Substitutions in a minibinder against an ASCH domain-containing protein

The target was the ASCH domain-containing protein of Limimonas halophila.

Target sequence: MKQALFLQIVMAPGNVRAILAGAKTQTRRLAWRPDGRPTRWRQLHDRVRAGEAVTLWVREAHAFDADGTPIYRATTARTDVRRWRSPIHMPWRACRLTLTLTDTRLAPVTAISEADARAEGAPPSADGTHRAGFREMWESLHGRGAWDADPEVVALSFTAHRWDEQNA

Starting binder sequence: FNLSDYLKESDPNDPSKREISLDEKDDGESYVSRLKKILSALKENGIDFVRLRVRFSDGGEGIYNISIETLEDLLDDYPQ

All structures were computed rather than measured, and every effect on binding should be read as a prediction drawn from them.

(1) Y31Q replaced a tyrosine in the binder's first helix that lay against target H89 and hydrogen-bonded to it. With this substitution, the binder was predicted to bind the target far worse than the starting design, which remained the parent. The variant could not be placed on the target with confidence, so its contacts were unknown. Glutamine can form hydrogen bonds but has no ring, which suggested that the aromatic surface or the reach of tyrosine mattered at H89.

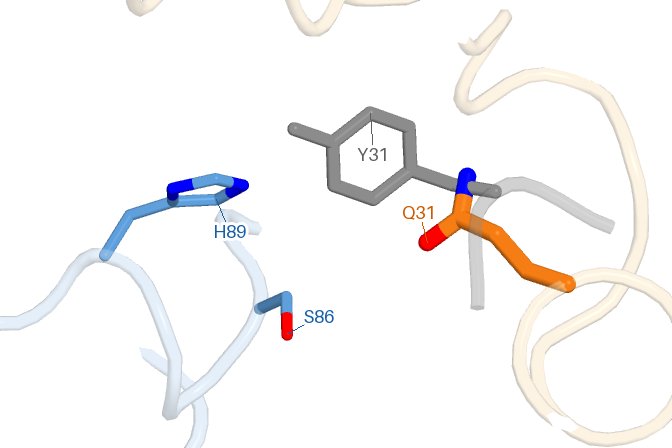
Y31Q is shown with target S86 and H89, with the old side chain in gray, the new one in orange and the target residues in blue. Each close-up shows one of several predicted models, with close polar atoms joined by dashes; the text follows the consensus of the predictions, so the two can differ.

(2) L75K was examined in the binder's second helix, where the leucine made a nonpolar contact with target I88. Predicted binding was greatly diminished, and the parent was kept. No reliable model of the complex emerged. A charged lysine was probably a poor partner for the hydrocarbon side chain of I88, although it might also have disturbed the packing of the binder's own helix.

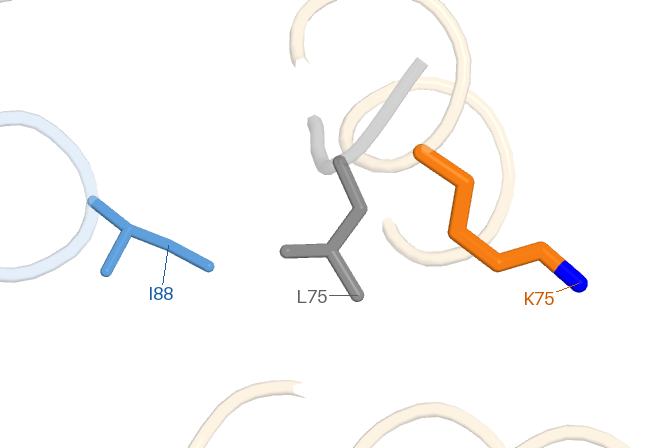
L75K is shown with target I88.

(3) D26Y changed a binder loop aspartate that rested against target R83 and formed a salt bridge with it. When it was introduced, the computed verdict for binding was essentially no change, and the substitution was not carried forward. The tyrosine only grazed R83, and the salt bridge was gone. That charge pair apparently contributed little, as is often the case for salt bridges exposed to water.

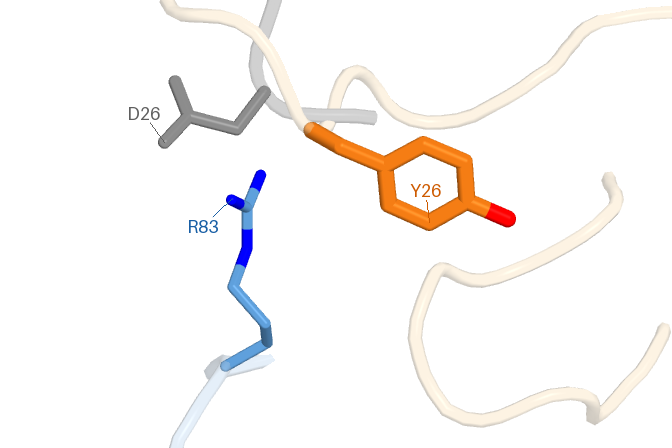
D26Y is shown with target R83.

(4) Y78M altered the binder's C-terminal loop, where the tyrosine lay against target P87 and I88. Of the parent and the variant, the better predicted binder was the variant, which became the new parent. The methionine contacted target V10 and I88. Elsewhere, binder Y64 gained a hydrogen bond to the backbone of target H89, and the backbone of binder Q80 exchanged its hydrogen bond with target A12 for one with L141. Binder D26 and D77 lost their salt bridges to target R83 and R40, respectively. A flexible, nonpolar side chain may have fitted the surface at V10 and I88 better than a rigid ring, though the other shifts could also have contributed.

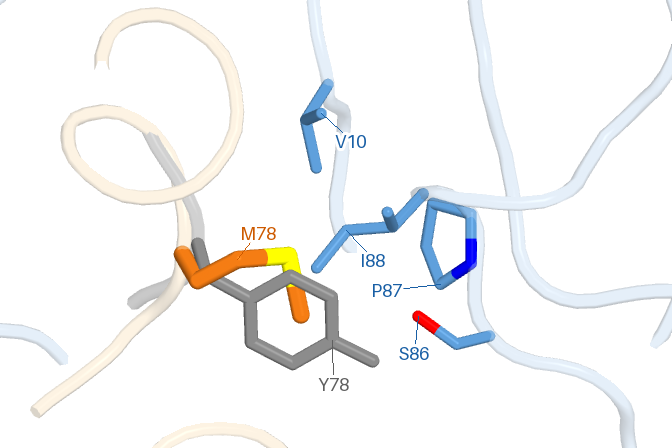
Y78M is shown with target V10, S86, P87 and I88.

(5) Binding was evaluated for D76W, at an aspartate of the binder's second helix that lay against target R33 and paired with its charge. The substitution hurt predicted binding and was discarded. The tryptophan contacted target P34 instead of R33. Nonpolar contact with the proline seemingly did not compensate for the lost salt bridge, so this charge pair appeared more valuable than the one made earlier by binder D26.

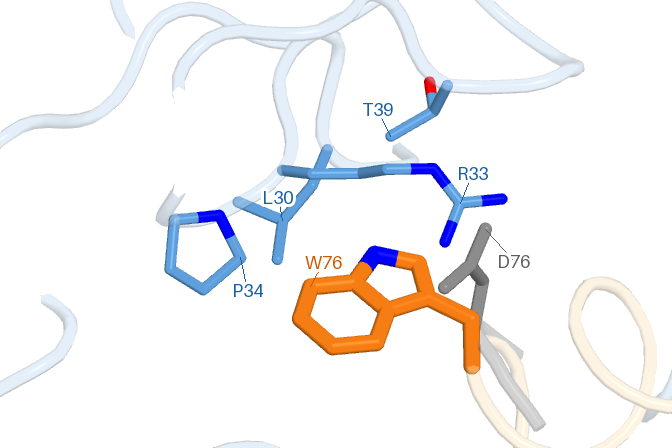
D76W is shown with target L30, R33, P34 and T39.

(6) G28E added a side chain in the binder's first helix, where the glycine had made no consistent contact with the target. The variant's affinity was estimated to be higher than that of the parent, and G28E was carried forward. The glutamate only brushed target S86 and P87, while binder D77 regained its salt bridge with target R40. Such light contact did not readily explain the gain. Glutamate may have steadied the helix, since it favors that conformation more than glycine does, or its charge may have complemented this arginine-rich face of the target.

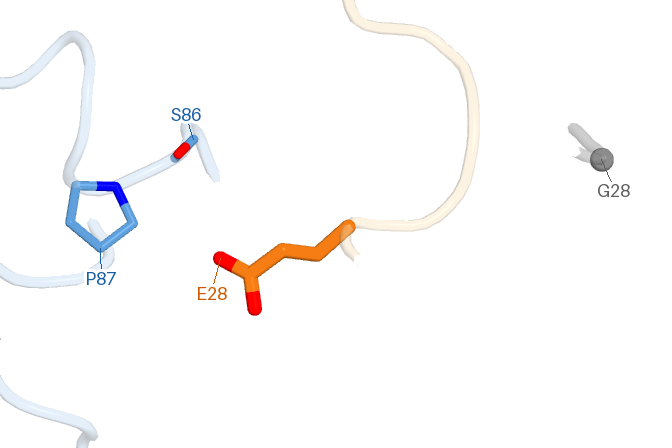
G28E is shown with target S86 and P87, with the earlier binder superimposed on the new pose.

(7) F56P replaced a phenylalanine in the binder's third strand that sat against target R85 and H89. With this substitution, the binder was expected to bind the target far worse, and the parent was retained. The proline still touched R85 but no longer reached H89, and binder Y64 lost its hydrogen bond to the H89 backbone. The likely cost was the loss of a flat ring suited to both arginine and histidine. Proline also lacks a backbone amide hydrogen and may have distorted the strand.

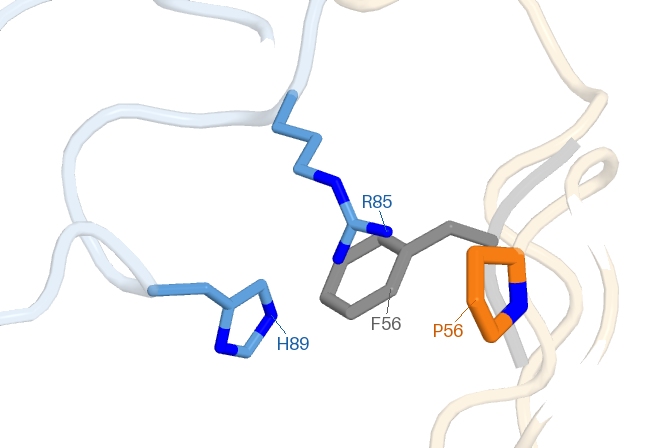
F56P is shown with target R85 and H89.

(8) G62Q+P79N changed a glycine in the binder's fourth strand, which had no persistent target contact, and a proline in its C-terminal loop, which lightly touched target L141. When the pair was introduced, the computed verdict for binding was improvement, and this variant became the parent. Q62 hydrogen-bonded to target R85 and to the backbone of H89, whereas N79 made only glancing contact with target L141 and H142. Binder Y64 shifted its hydrogen bond from the backbone of H89 to the side chain and stopped packing against it. The glutamine amide, which can both donate and accept hydrogen bonds, offered a plausible explanation, but neither substitution was tested alone and the gain could not be assigned to either.

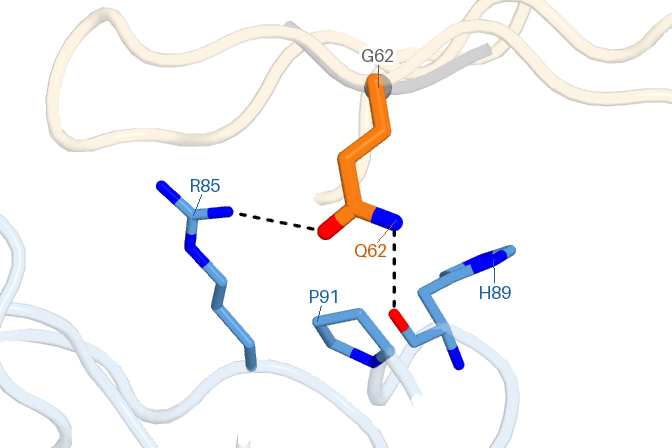
G62Q is shown with target R85, H89 and P91.

(9) D27E was examined at a binder loop aspartate that made only marginal contact with target R83. Modeled binding was greatly diminished, and the parent stood. The glutamate had no stable contact with the target. In addition, binder E24 lost its packing against target R85, the backbone of binder K25 lost its hydrogen bond to target R83, and binder E72 lost its packing against target R33. Because the charge was unchanged, the extra methylene group may have altered the shape of the loop and thereby the seating of the binder.

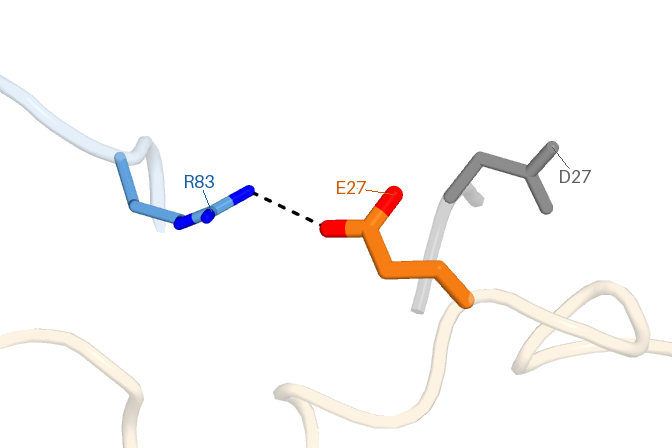
D27E is shown with target R83, with the earlier binder superimposed on the new pose.

(10) E28Y replaced the glutamate in the binder's first helix that skimmed target S86 and P87. Of the two designs, the better predicted binder was the parent, so E28 was kept. The tyrosine lay more fully against S86 and P87, so closer contact did not by itself bring a benefit. Glutamate had now outperformed both glycine and tyrosine, consistent with a role for its negative charge or its preference for helices.

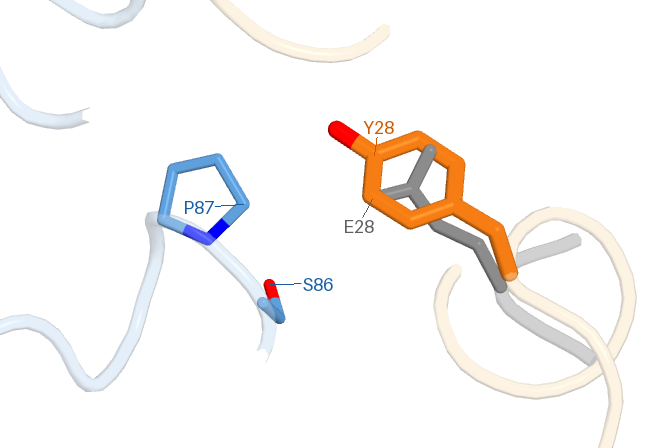
E28Y is shown with target S86 and P87.

(11) Binding was evaluated for N79R, in the binder's C-terminal loop, where the asparagine just reached target L141 and H142. The substitution neither helped nor hurt predicted binding appreciably and was not adopted. The arginine touched the same residues just as lightly, and binder M78 lost its contact with target V10. Position 79 probably lay at the rim of the interface, where either polar side chain could remain mostly in water.

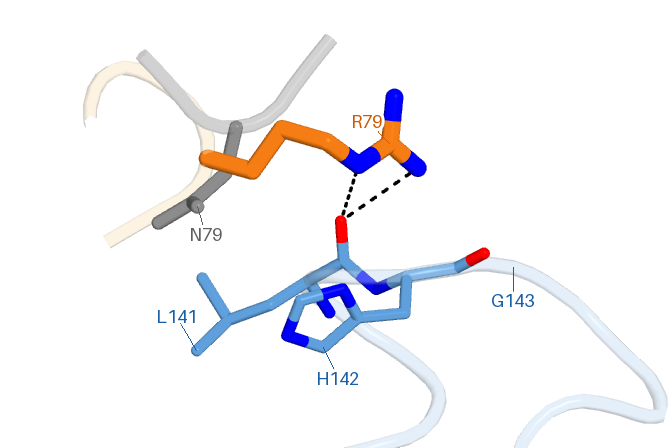
N79R is shown with target L141, H142 and G143.

(12) S57E changed a binder loop serine that rested against target R83. The variant's affinity was estimated to be close to that of the parent, which was retained. The glutamate also lay against R83 but formed no salt bridge with it. As with D26Y, the result suggested that an acidic side chain beside this particular arginine did not necessarily offer an advantage.

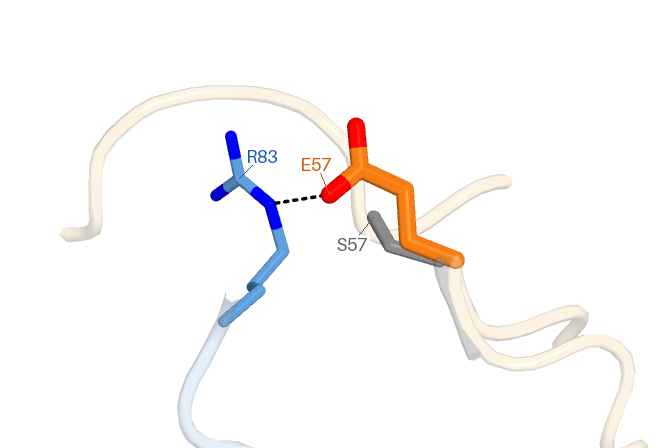
S57E is shown with target R83.

(13) E72D shortened a glutamate in the binder's second helix that lay against target R33 and formed salt bridges with R33 and R37. With this substitution, the binder was predicted to bind the target about equally well, and the parent was kept. The aspartate preserved the salt bridge with R33 but gave up the packing and the link to R37. A negative charge near R33 therefore seemed sufficient at this position.

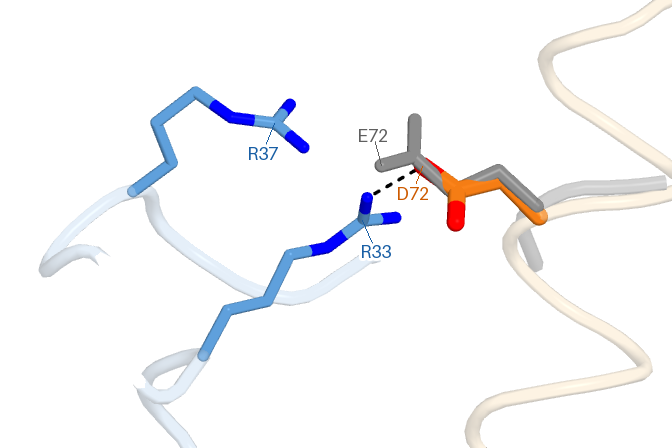
E72D is shown with target R33 and R37.

(14) Y64H+E72F was examined next. Y64, in the binder's fourth strand, hydrogen-bonded to target H89, and binder E72 lay against target R33 and paired with the charges of R33 and R37. Predicted binding was sharply diminished, and neither substitution was carried forward. H64 hydrogen-bonded to H89 and packed against it, whereas F72 made no lasting target contact. Binder E24 lost its packing against target R85 and S86, as did binder Y31 against H89. Removal of the charge that E72D had preserved was one plausible cause and rearrangement around H89 was another, but the paired substitutions could not distinguish them.

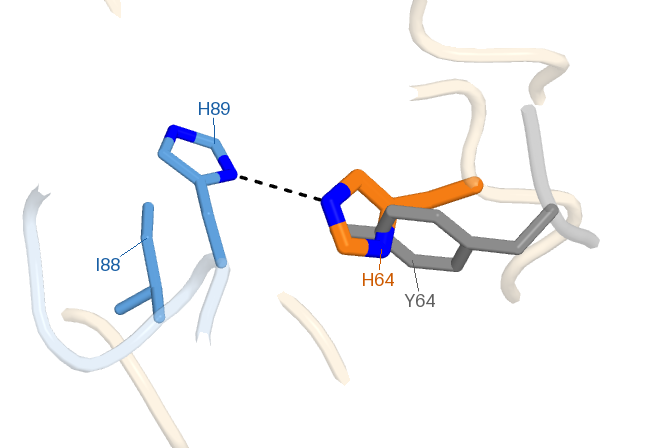
Y64H is shown with target I88 and H89.

(15) D77S replaced an aspartate in the binder's second helix that formed salt bridges with target R29 and R40, hydrogen-bonded to W41 and the backbone of V10, and lay against both V10 and W41. When it was introduced, the computed verdict for binding was severe impairment, and the parent was retained. The variant's position on the target was too uncertain for contacts to be assigned. Serine is shorter and uncharged, and presumably could not stand in for a carboxylate surrounded by positive charges and hydrogen-bond donors.

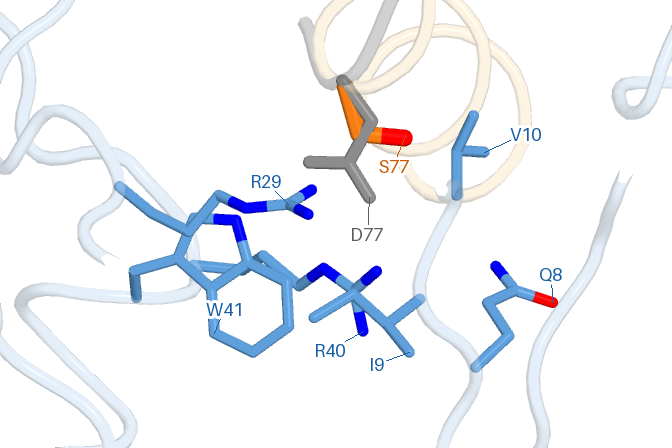
D77S is shown with target Q8, I9, V10, R29, R40 and W41, with the variant superimposed on the earlier design's pose.

The best design overall was variant 8, which carried G28E+G62Q+Y78M+P79N. It was predicted to bind far better than the starting design, and its interface was modeled with confidence.

Final binder sequence: FNLSDYLKESDPNDPSKREISLDEKDDEESYVSRLKKILSALKENGIDFVRLRVRFSDGGEQIYNISIETLEDLLDDMNQ

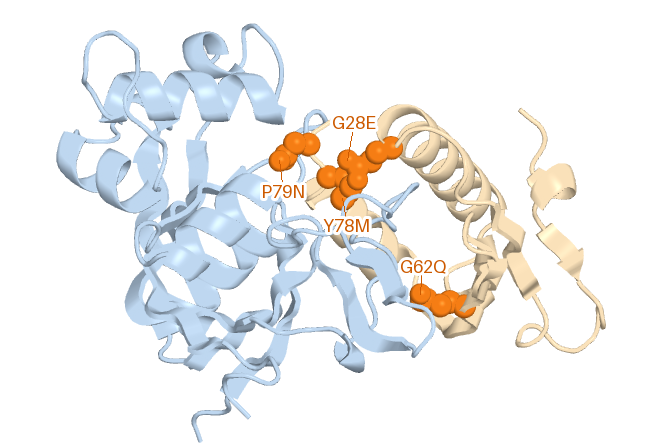
The whole final complex is shown with the target in pale blue, the binder in pale orange and the side chains that differ from the starting design as orange spheres.

Taken together, the predictions favored a binder that met target R85 and H89 with aromatic rings and hydrogen-bonding groups. Binder Y31 and F56 appeared central, and the best design supported them with Q62, Y64, E24 and D58, none of which was tested alone. Opposite target R29, R33 and R40, the predictions favored acidic side chains on the binder's second helix: D77 most clearly, then D76, with either glutamate or aspartate at position 72. Near target V10, P87 and I88, they favored nonpolar side chains, with methionine preferred to tyrosine at binder position 78 and the untested L74 also lying against I88. Leucine was strongly preferred to lysine at binder position 75, although it was not among the final design's direct contacts.

At the rim, the predictions favored aspartate at binder position 27 and glutamate at 28, despite their slight contacts, and tolerated the single substitutions tried at 26, 57 and 79. They argued against removing the rings at 31 and 56, placing proline in the third strand, lengthening D27, or giving up the charge at 28, 76 or 77, even in exchange for a larger contact surface.